Designing a nanobody against an eCIS core domain-containing protein

The target is an eCIS core domain-containing protein from Bacteroidales, possibly a single domain of it: MKEEGGAAAYTRGEVVCLGEGLLKKVNTKRLAKLLAHELFHVMTRNNIDFRKSMYKIIGFSILDKEIKFSDDVTERFISNPDVNHYDSYAMLSVDGKQQPCTMVICSDRDYAGGSFFDYVHIGLVPLDDKFSPVMKDGKMLMYKLDDASDFYDKVGRNTGYVINPEECLADNFSIALCGDVKELPNPEIINEIVSTIRNFNVD

The starting nanobody, numbered sequentially rather than by an antibody scheme: QVQLQESGGGLVQAGGSLRLSCAASGSIEDFDSVGWYRQAPGKQREFVAISMIYGSFYAGSVKGRFTISRDNAKNTVYLQMNSLEPEDTAVYYCNVDVGGKMYWGQGTQVTVSA

Predicted structure:
């Protein structure tokens, strides 16, 4: 679909530019942050170099291929259509060693009450030298976030929405563009986002 | 107080489709989330789908077959269920989250015959 001459022109090609009007379009702070959050997903979907640059800020690397999981494991996964790739990992300290881990969202099927975020679990799946899930006794290894001593050192604590690197970055991006940056736990993440945006080349 | 009323359940053959609706008494644009859960006979309630401000999430068992959607003008949440299987037989509950408080509908029965 051809974009209109305004904001749509900024998403064409390999680079996405943010118009000053979009950044200042705030009848409410919440609306602006929502738009910025969704803009992040549009930018990462349409520009791999931007995606790689942003993921690097929180210590994540992007693979050239999808990580393959067995069907019966993926039935416990919670899918998010905005994040439809299993192609990223971070080097994390789990089980006494630094190893590449990918993030998954999964649940026990039984609902025991509470909000959606009380129901889902974030898993860290270590990857072997071919970037396939590590198996032990015929089962895929999976660790909890608390099992990785350096997880929050990498993703920070500016947001609790850390279910995967894409969403974590989308929230931080919304804060960088439209949020209150005063007294953030990790202002350095915000600064790196702003610097990356400003130094990103437009052809 | 939010009141929810589900409809659209029924009996369908495997491979068929149904569309569930949930009418809400409040503006669904203002809710933190709207969603669907289900409970099969003799089992605990389980998550099916949720629509939040930041996106939608689906249980792995329904991925690619079910789609949550909403019509804000009608304050109605939908669950389009395609390629139904006997294992989808359950009472389906509409759910909303408003400021951390969960509200539930009465449920609608979906029965999928082989």

All structures and binding effects here are computed, so however believable they seem, none has been measured.

Q: What does Tyr58→Gln do in the binder's CDR2 loop?

A: The variant ranks about the same, and the starting design remains the current lead. Like tyrosine, glutamine rests against target Pro81 and makes a backbone hydrogen bond with target Ser79. That bond needs no particular side chain, which may explain the tolerance.

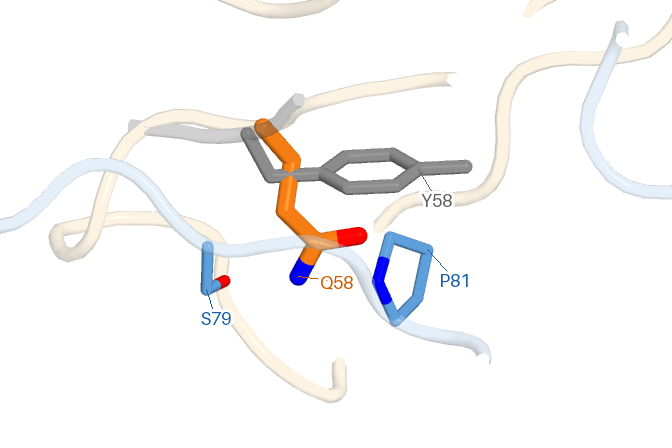
Tyr58→Gln near target Ser79 and Pro81, with the old side chain gray, the new one orange and target residues blue. These views use one predicted model apiece and draw its polar contacts as dashes; the discussion ignores those that don't recur across predictions.

Q: What about Phe57→Leu + Tyr58→His, also in CDR2?

A: The predicted effect is strongly negative, and the pair is dropped. Phe57 normally lies against target Ile78, Asn80, Phe116 and Ile163, a largely hydrophobic patch suited to an aromatic ring. The variant has no reliable modelled placement, so its contacts cannot be read or the swaps separated.

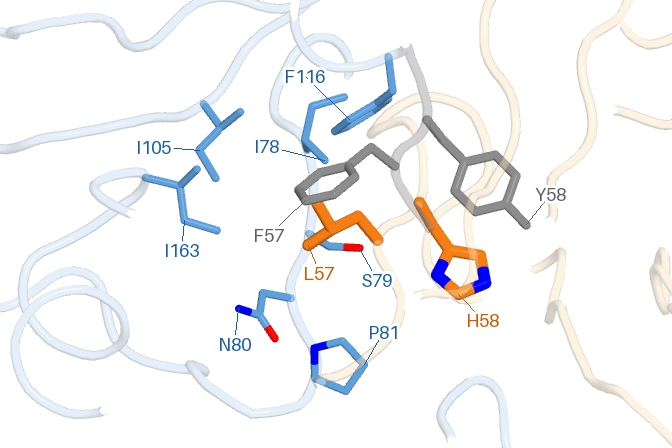
Phe57→Leu + Tyr58→His, with target residues including Ile78, Pro81, Phe116 and Ile163.

Q: How does Ser56→Pro fare in the same loop?

A: It is predicted to stabilize the complex and becomes the current lead. Serine only grazes target residues 79 to 81, whereas proline fits against target Gly6 and Pro81. Binder Met52 also gains a backbone hydrogen bond with Gly6. Proline's ring restricts the backbone and may hold CDR2 in a shape that suits both target loops.

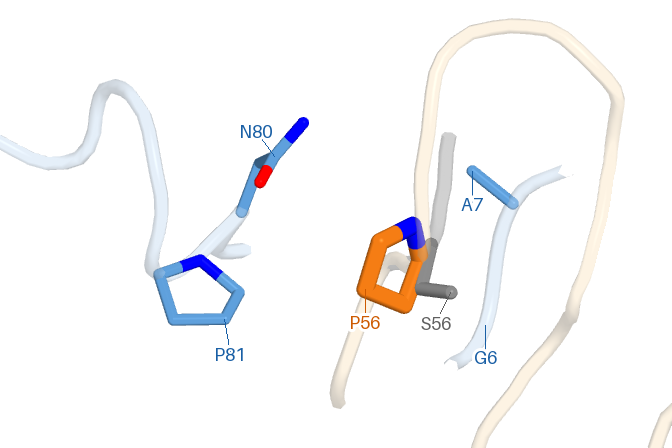
Ser56→Pro beside target Gly6, Ala7, Asn80 and Pro81.

Q: What follows from Tyr54→Arg + Met102→Gln?

A: This variant ranks better, and both swaps join Pro56 in the current lead. In CDR2, arginine keeps tyrosine's contact with target Tyr161 and adds a salt bridge to Asp171 on a target helix. In CDR3, glutamine retains methionine's contact with target Gly114 but not Ser115. The charge pair is an appealing explanation, though neither swap is isolated.

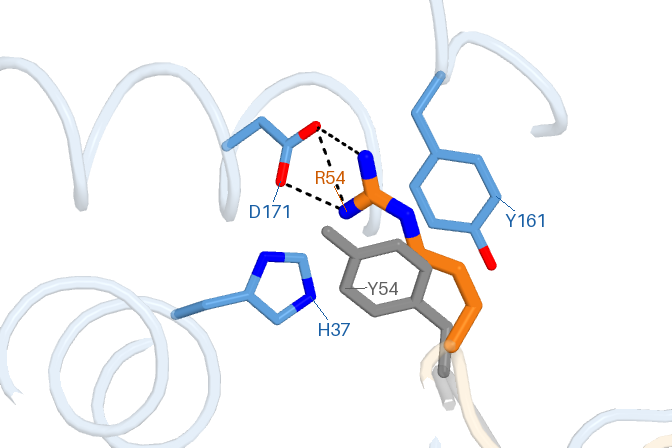
Tyr54→Arg with target His37, Tyr161 and Asp171.

Q: What happens with Tyr58→Leu?

A: The predicted effect is neutral, so the current lead stands. Leucine gives up one hydrogen bond to target Ser79 but preserves the bond between their backbones and the contact with target Pro81. An aromatic ring appears dispensable here.

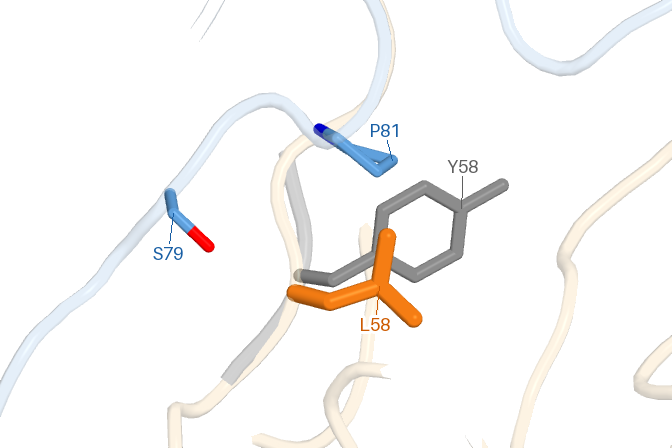
Tyr58→Leu next to target Ser79 and Pro81.

Q: And Gly55→Phe + Tyr58→Ser, both in CDR2?

A: They are predicted to destabilize the complex greatly and are discarded. Phenylalanine, like glycine, finds no lasting target contact, while serine keeps the backbone bond to target Ser79 but loses Pro81. The binder shifts, breaking the salt bridge from its Glu46 to target Arg109 and the backbone bond from its Gly60 to target Phe77. Since position 58 has tolerated other swaps, losing glycine is the likelier cause.

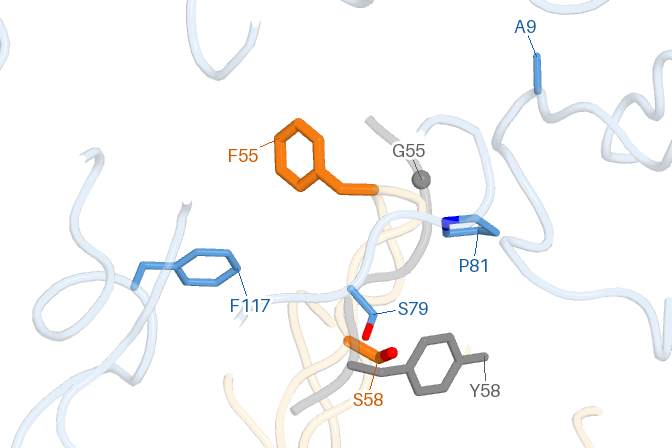
Gly55→Phe + Tyr58→Ser with target Ala9, Ser79, Pro81 and Phe117.

Q: Where does Ser51→Pro + Arg54→Lys take the design?

A: It ranks far worse and is set aside. Lysine reproduces arginine's contacts with target Tyr161 and Asp171, but proline loses serine's faint touch on target Ala7. The salt bridge from binder Asp30 to target Lys25 goes too, although binder Glu29 forms one instead. Proline may distort the start of CDR2, but the pair cannot establish that.

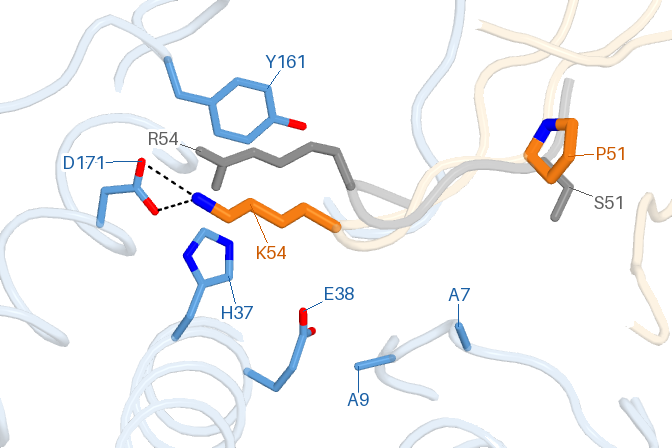
Ser51→Pro + Arg54→Lys with target residues including Ala7, Tyr161 and Asp171.

Q: What is the effect of Met52→Tyr in CDR2?

A: The predicted effect is negative, and methionine stays. It touches both Phe116 and Phe117 on a target helix. Tyrosine makes a backbone hydrogen bond with target Gly6 but reaches only Phe117 of that pair. A flexible hydrophobic chain seems to fit the two rings better than another ring does.

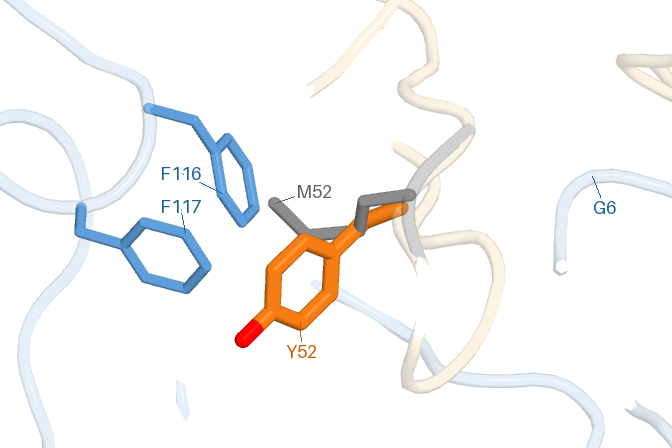
Met52→Tyr with target Gly6, Phe116 and Phe117.

Q: How do Ile50→Arg + Asp97→Asn perform?

A: Together they rank much worse, and neither is kept. In CDR2, arginine touches target Phe116 as isoleucine does, while in CDR3 asparagine, like aspartate, merely brushes target Ser115. Binder Asp30 loses its salt bridge to target Lys25. Placing a charge at a hydrophobic contact could be costly, though position 97 may share the blame.

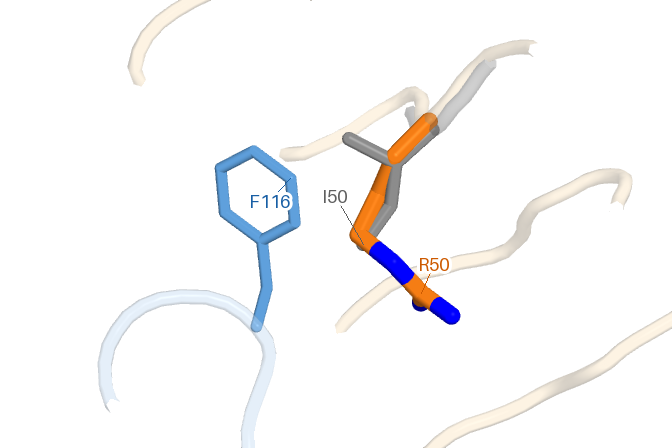
Ile50→Arg beside target Phe116.

Q: What comes of Tyr58→Phe + Ala59→Gly in CDR2?

A: The pair is predicted to stabilize the complex, and both swaps enter the current lead. Phenylalanine keeps the backbone-to-backbone bond with target Ser79 but loses a second hydrogen bond there and the Pro81 contact. Glycine, like alanine, only skims target Phe77 and Ile78. These contacts do not explain the gain, and neither swap can claim it alone.

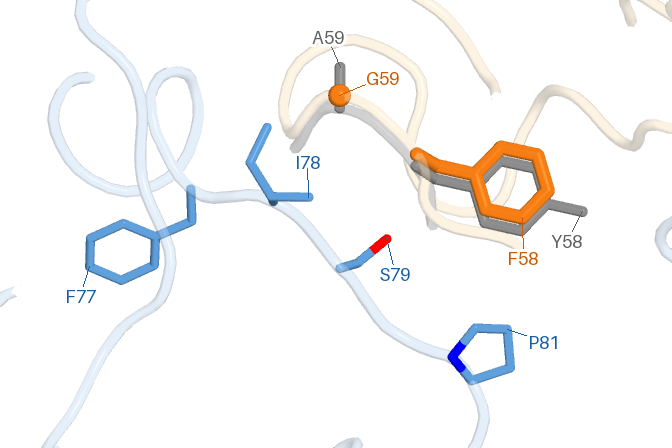
Tyr58→Phe + Ala59→Gly along target Phe77, Ile78, Ser79 and Pro81.

Q: What do Pro56→Asn + Asp97→Phe bring?

A: Their predicted effect is heavily negative, leaving the current lead unchanged. Proline nestles against target Gly5, Ala7 and Pro81, whereas asparagine hardly reaches residues 79 to 81, much like the original serine. Phenylalanine makes fuller contact with target Ser115 than aspartate does. The result fits proline's earlier benefit, although the second swap may contribute.

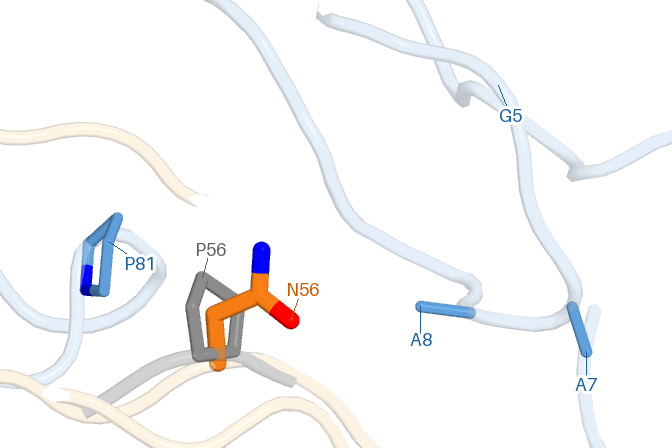
Pro56→Asn with target Gly5, Ala7, Ala8 and Pro81.

Q: What happens with Gly55→Leu?

A: The variant ranks far worse, so glycine is retained. Glycine scarcely touches target Ala7, while leucine contacts target Asn80. Binder Arg54 gains a hydrogen bond to target His37, and binder Ile53 loses target Ala8. With phenylalanine also appearing in a poor variant, this position probably needs glycine's small size or backbone freedom.

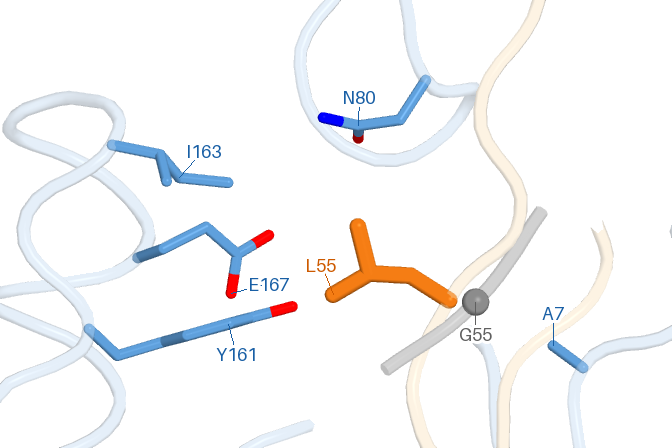
Gly55→Leu with target residues including Ala7, Asn80 and Ile163.

Q: How does Phe57→Leu behave by itself?

A: It is predicted to destabilize the complex and is not adopted. Leucine still meets target Ile78, Asn80 and Phe116 but misses Ile163, and binder Ser51 loses its hold on target Gly6. Hydrophobicity alone seems insufficient, perhaps because spanning this patch takes the ring's reach.

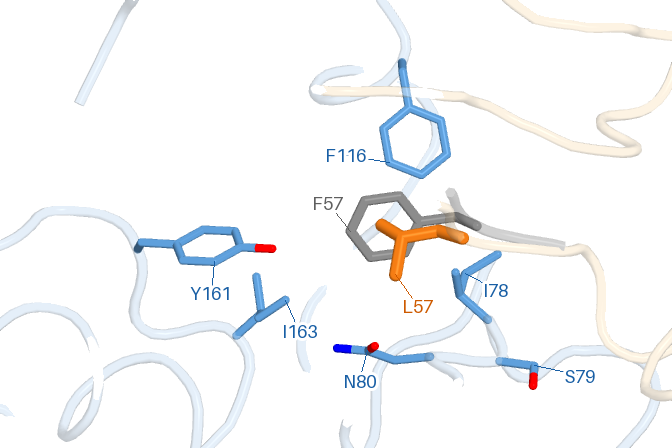
Phe57→Leu with target residues including Ile78, Asn80, Phe116 and Ile163.

Q: What does Gln102→Asn do in CDR3?

A: The predicted effect is large and negative, and glutamine stays. Asparagine has the same amide on a chain one carbon shorter, and the contact with target Gly114 all but disappears. Methionine also reaches Gly114, so length may matter, though this small contact change hardly accounts for so large a drop.

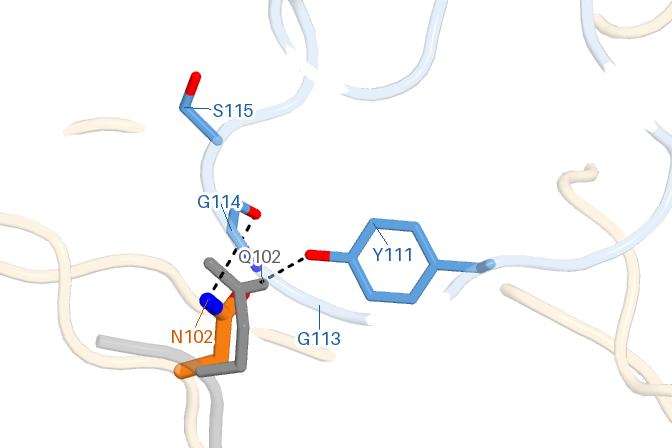
Gln102→Asn near target Tyr111, Gly113, Gly114 and Ser115.

Q: How about Ser51→Lys + Phe57→Leu?

A: This combination ranks worse and is left behind. Serine hydrogen-bonds to the backbone of target Gly6, whereas the longer lysine lies against target Glu4. Leucine again misses target Ile163. Since Phe57→Leu alone also ranks worse, lysine's own effect is unclear.

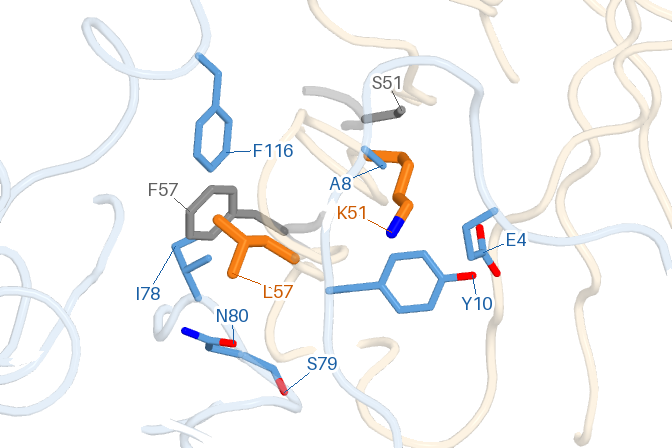
Ser51→Lys + Phe57→Leu with target residues including Glu4, Ile78, Asn80 and Phe116.

Q: What results from Phe57→Tyr + Asp97→Gln?

A: The ranking is essentially unchanged, and the current lead holds. Tyrosine preserves phenylalanine's contacts, including target Ile163, and adds a hydrogen bond to target Tyr161. Glutamine remains as marginal at target Ser115 as aspartate. Either aromatic ring seems acceptable at 57, unless the two swaps offset each other.

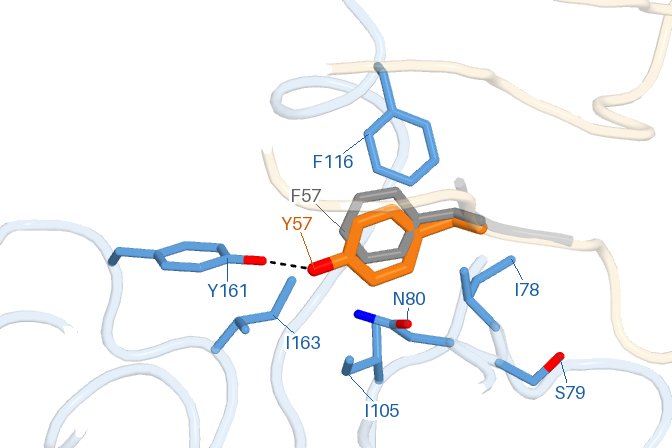
Phe57→Tyr with target residues including Ile78, Phe116, Tyr161 and Ile163.

Q: How does Ser51→Pro + Asp97→Asn turn out?

A: It is predicted to destabilize the complex severely and is not kept. Proline lacks serine's hydroxyl and loses both the hydrogen bond and the packing with target Gly6, while asparagine still only grazes target Ser115. Binder Glu29 also loses its hydrogen bond to target Lys25. Each swap has appeared in another poor variant, so neither can be singled out.

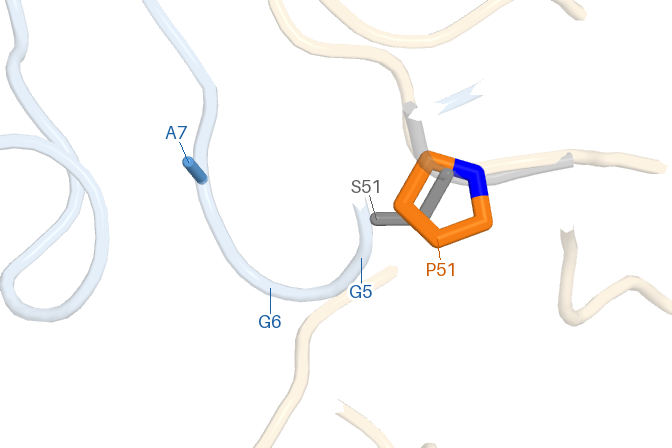
Ser51→Pro beside target Gly5, Gly6 and Ala7.

Q: What do Ile50→Val + Phe57→Lys do?

A: The variant ranks worse, and the current lead stays. Valine maintains isoleucine's contact with target Phe116. Lysine keeps target Asn80 and Phe116 but loses Ile78 and Ile163, and binder Ser51 lets go of target Gly6. A slender, charged chain probably covers this patch poorly, though valine's share is unknown.

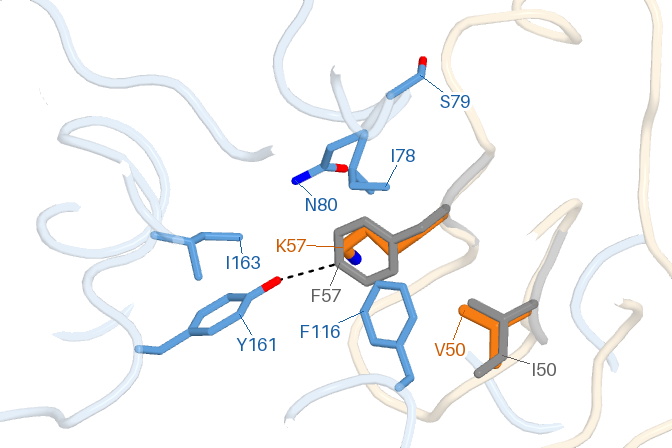
Ile50→Val + Phe57→Lys with target residues including Ile78, Asn80, Phe116 and Ile163.

The best design overall carries Tyr54→Arg + Ser56→Pro + Tyr58→Phe + Ala59→Gly + Met102→Gln. It ranks far better than the start, and its interface is predicted with confidence.

Its sequence is: QVQLQESGGGLVQAGGSLRLSCAASGSIEDFDSVGWYRQAPGKQREFVAISMIRGPFFGGSVKGRFTISRDNAKNTVYLQMNSLEPEDTAVYYCNVDVGGKQYWGQGTQVTVSA

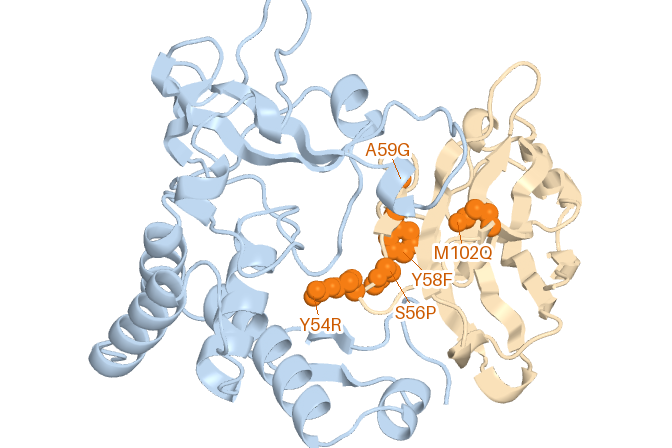
The final complex, with the target pale blue, the binder pale orange and side chains that differ from the start as orange spheres.

The predictions favor a hydrophobic center in which binder Phe47, Ile50, Met52 and Phe57 gather around target Phe116. They prefer an aromatic ring at 57 that reaches target Ile163, and flexible methionine over tyrosine at 52. CDR2 shape also appears important, with glycine at 55, proline at 56 and a serine at 51 that can bond to target Gly6. Position 58 binds target Ser79 through its backbone and accepts several side chains, with phenylalanine plus Gly59 ranking best.

Around that center, the favored design pairs binder Arg54 with target Asp171, binder Asp30 with target Lys25 and binder Glu46 with target Arg109, while binder Gln102 reaches target Gly114. Binder framework residues Tyr37, Arg45 and Trp104 surround target Tyr111, though no swap tests them.

The predictions argue most directly against leucine at binder positions 55 and 57, tyrosine at 52 and the shorter asparagine at 102. On evidence from paired swaps only, they also disfavor proline at 51, asparagine at 56 or 97, and a positive charge at 50 or 57.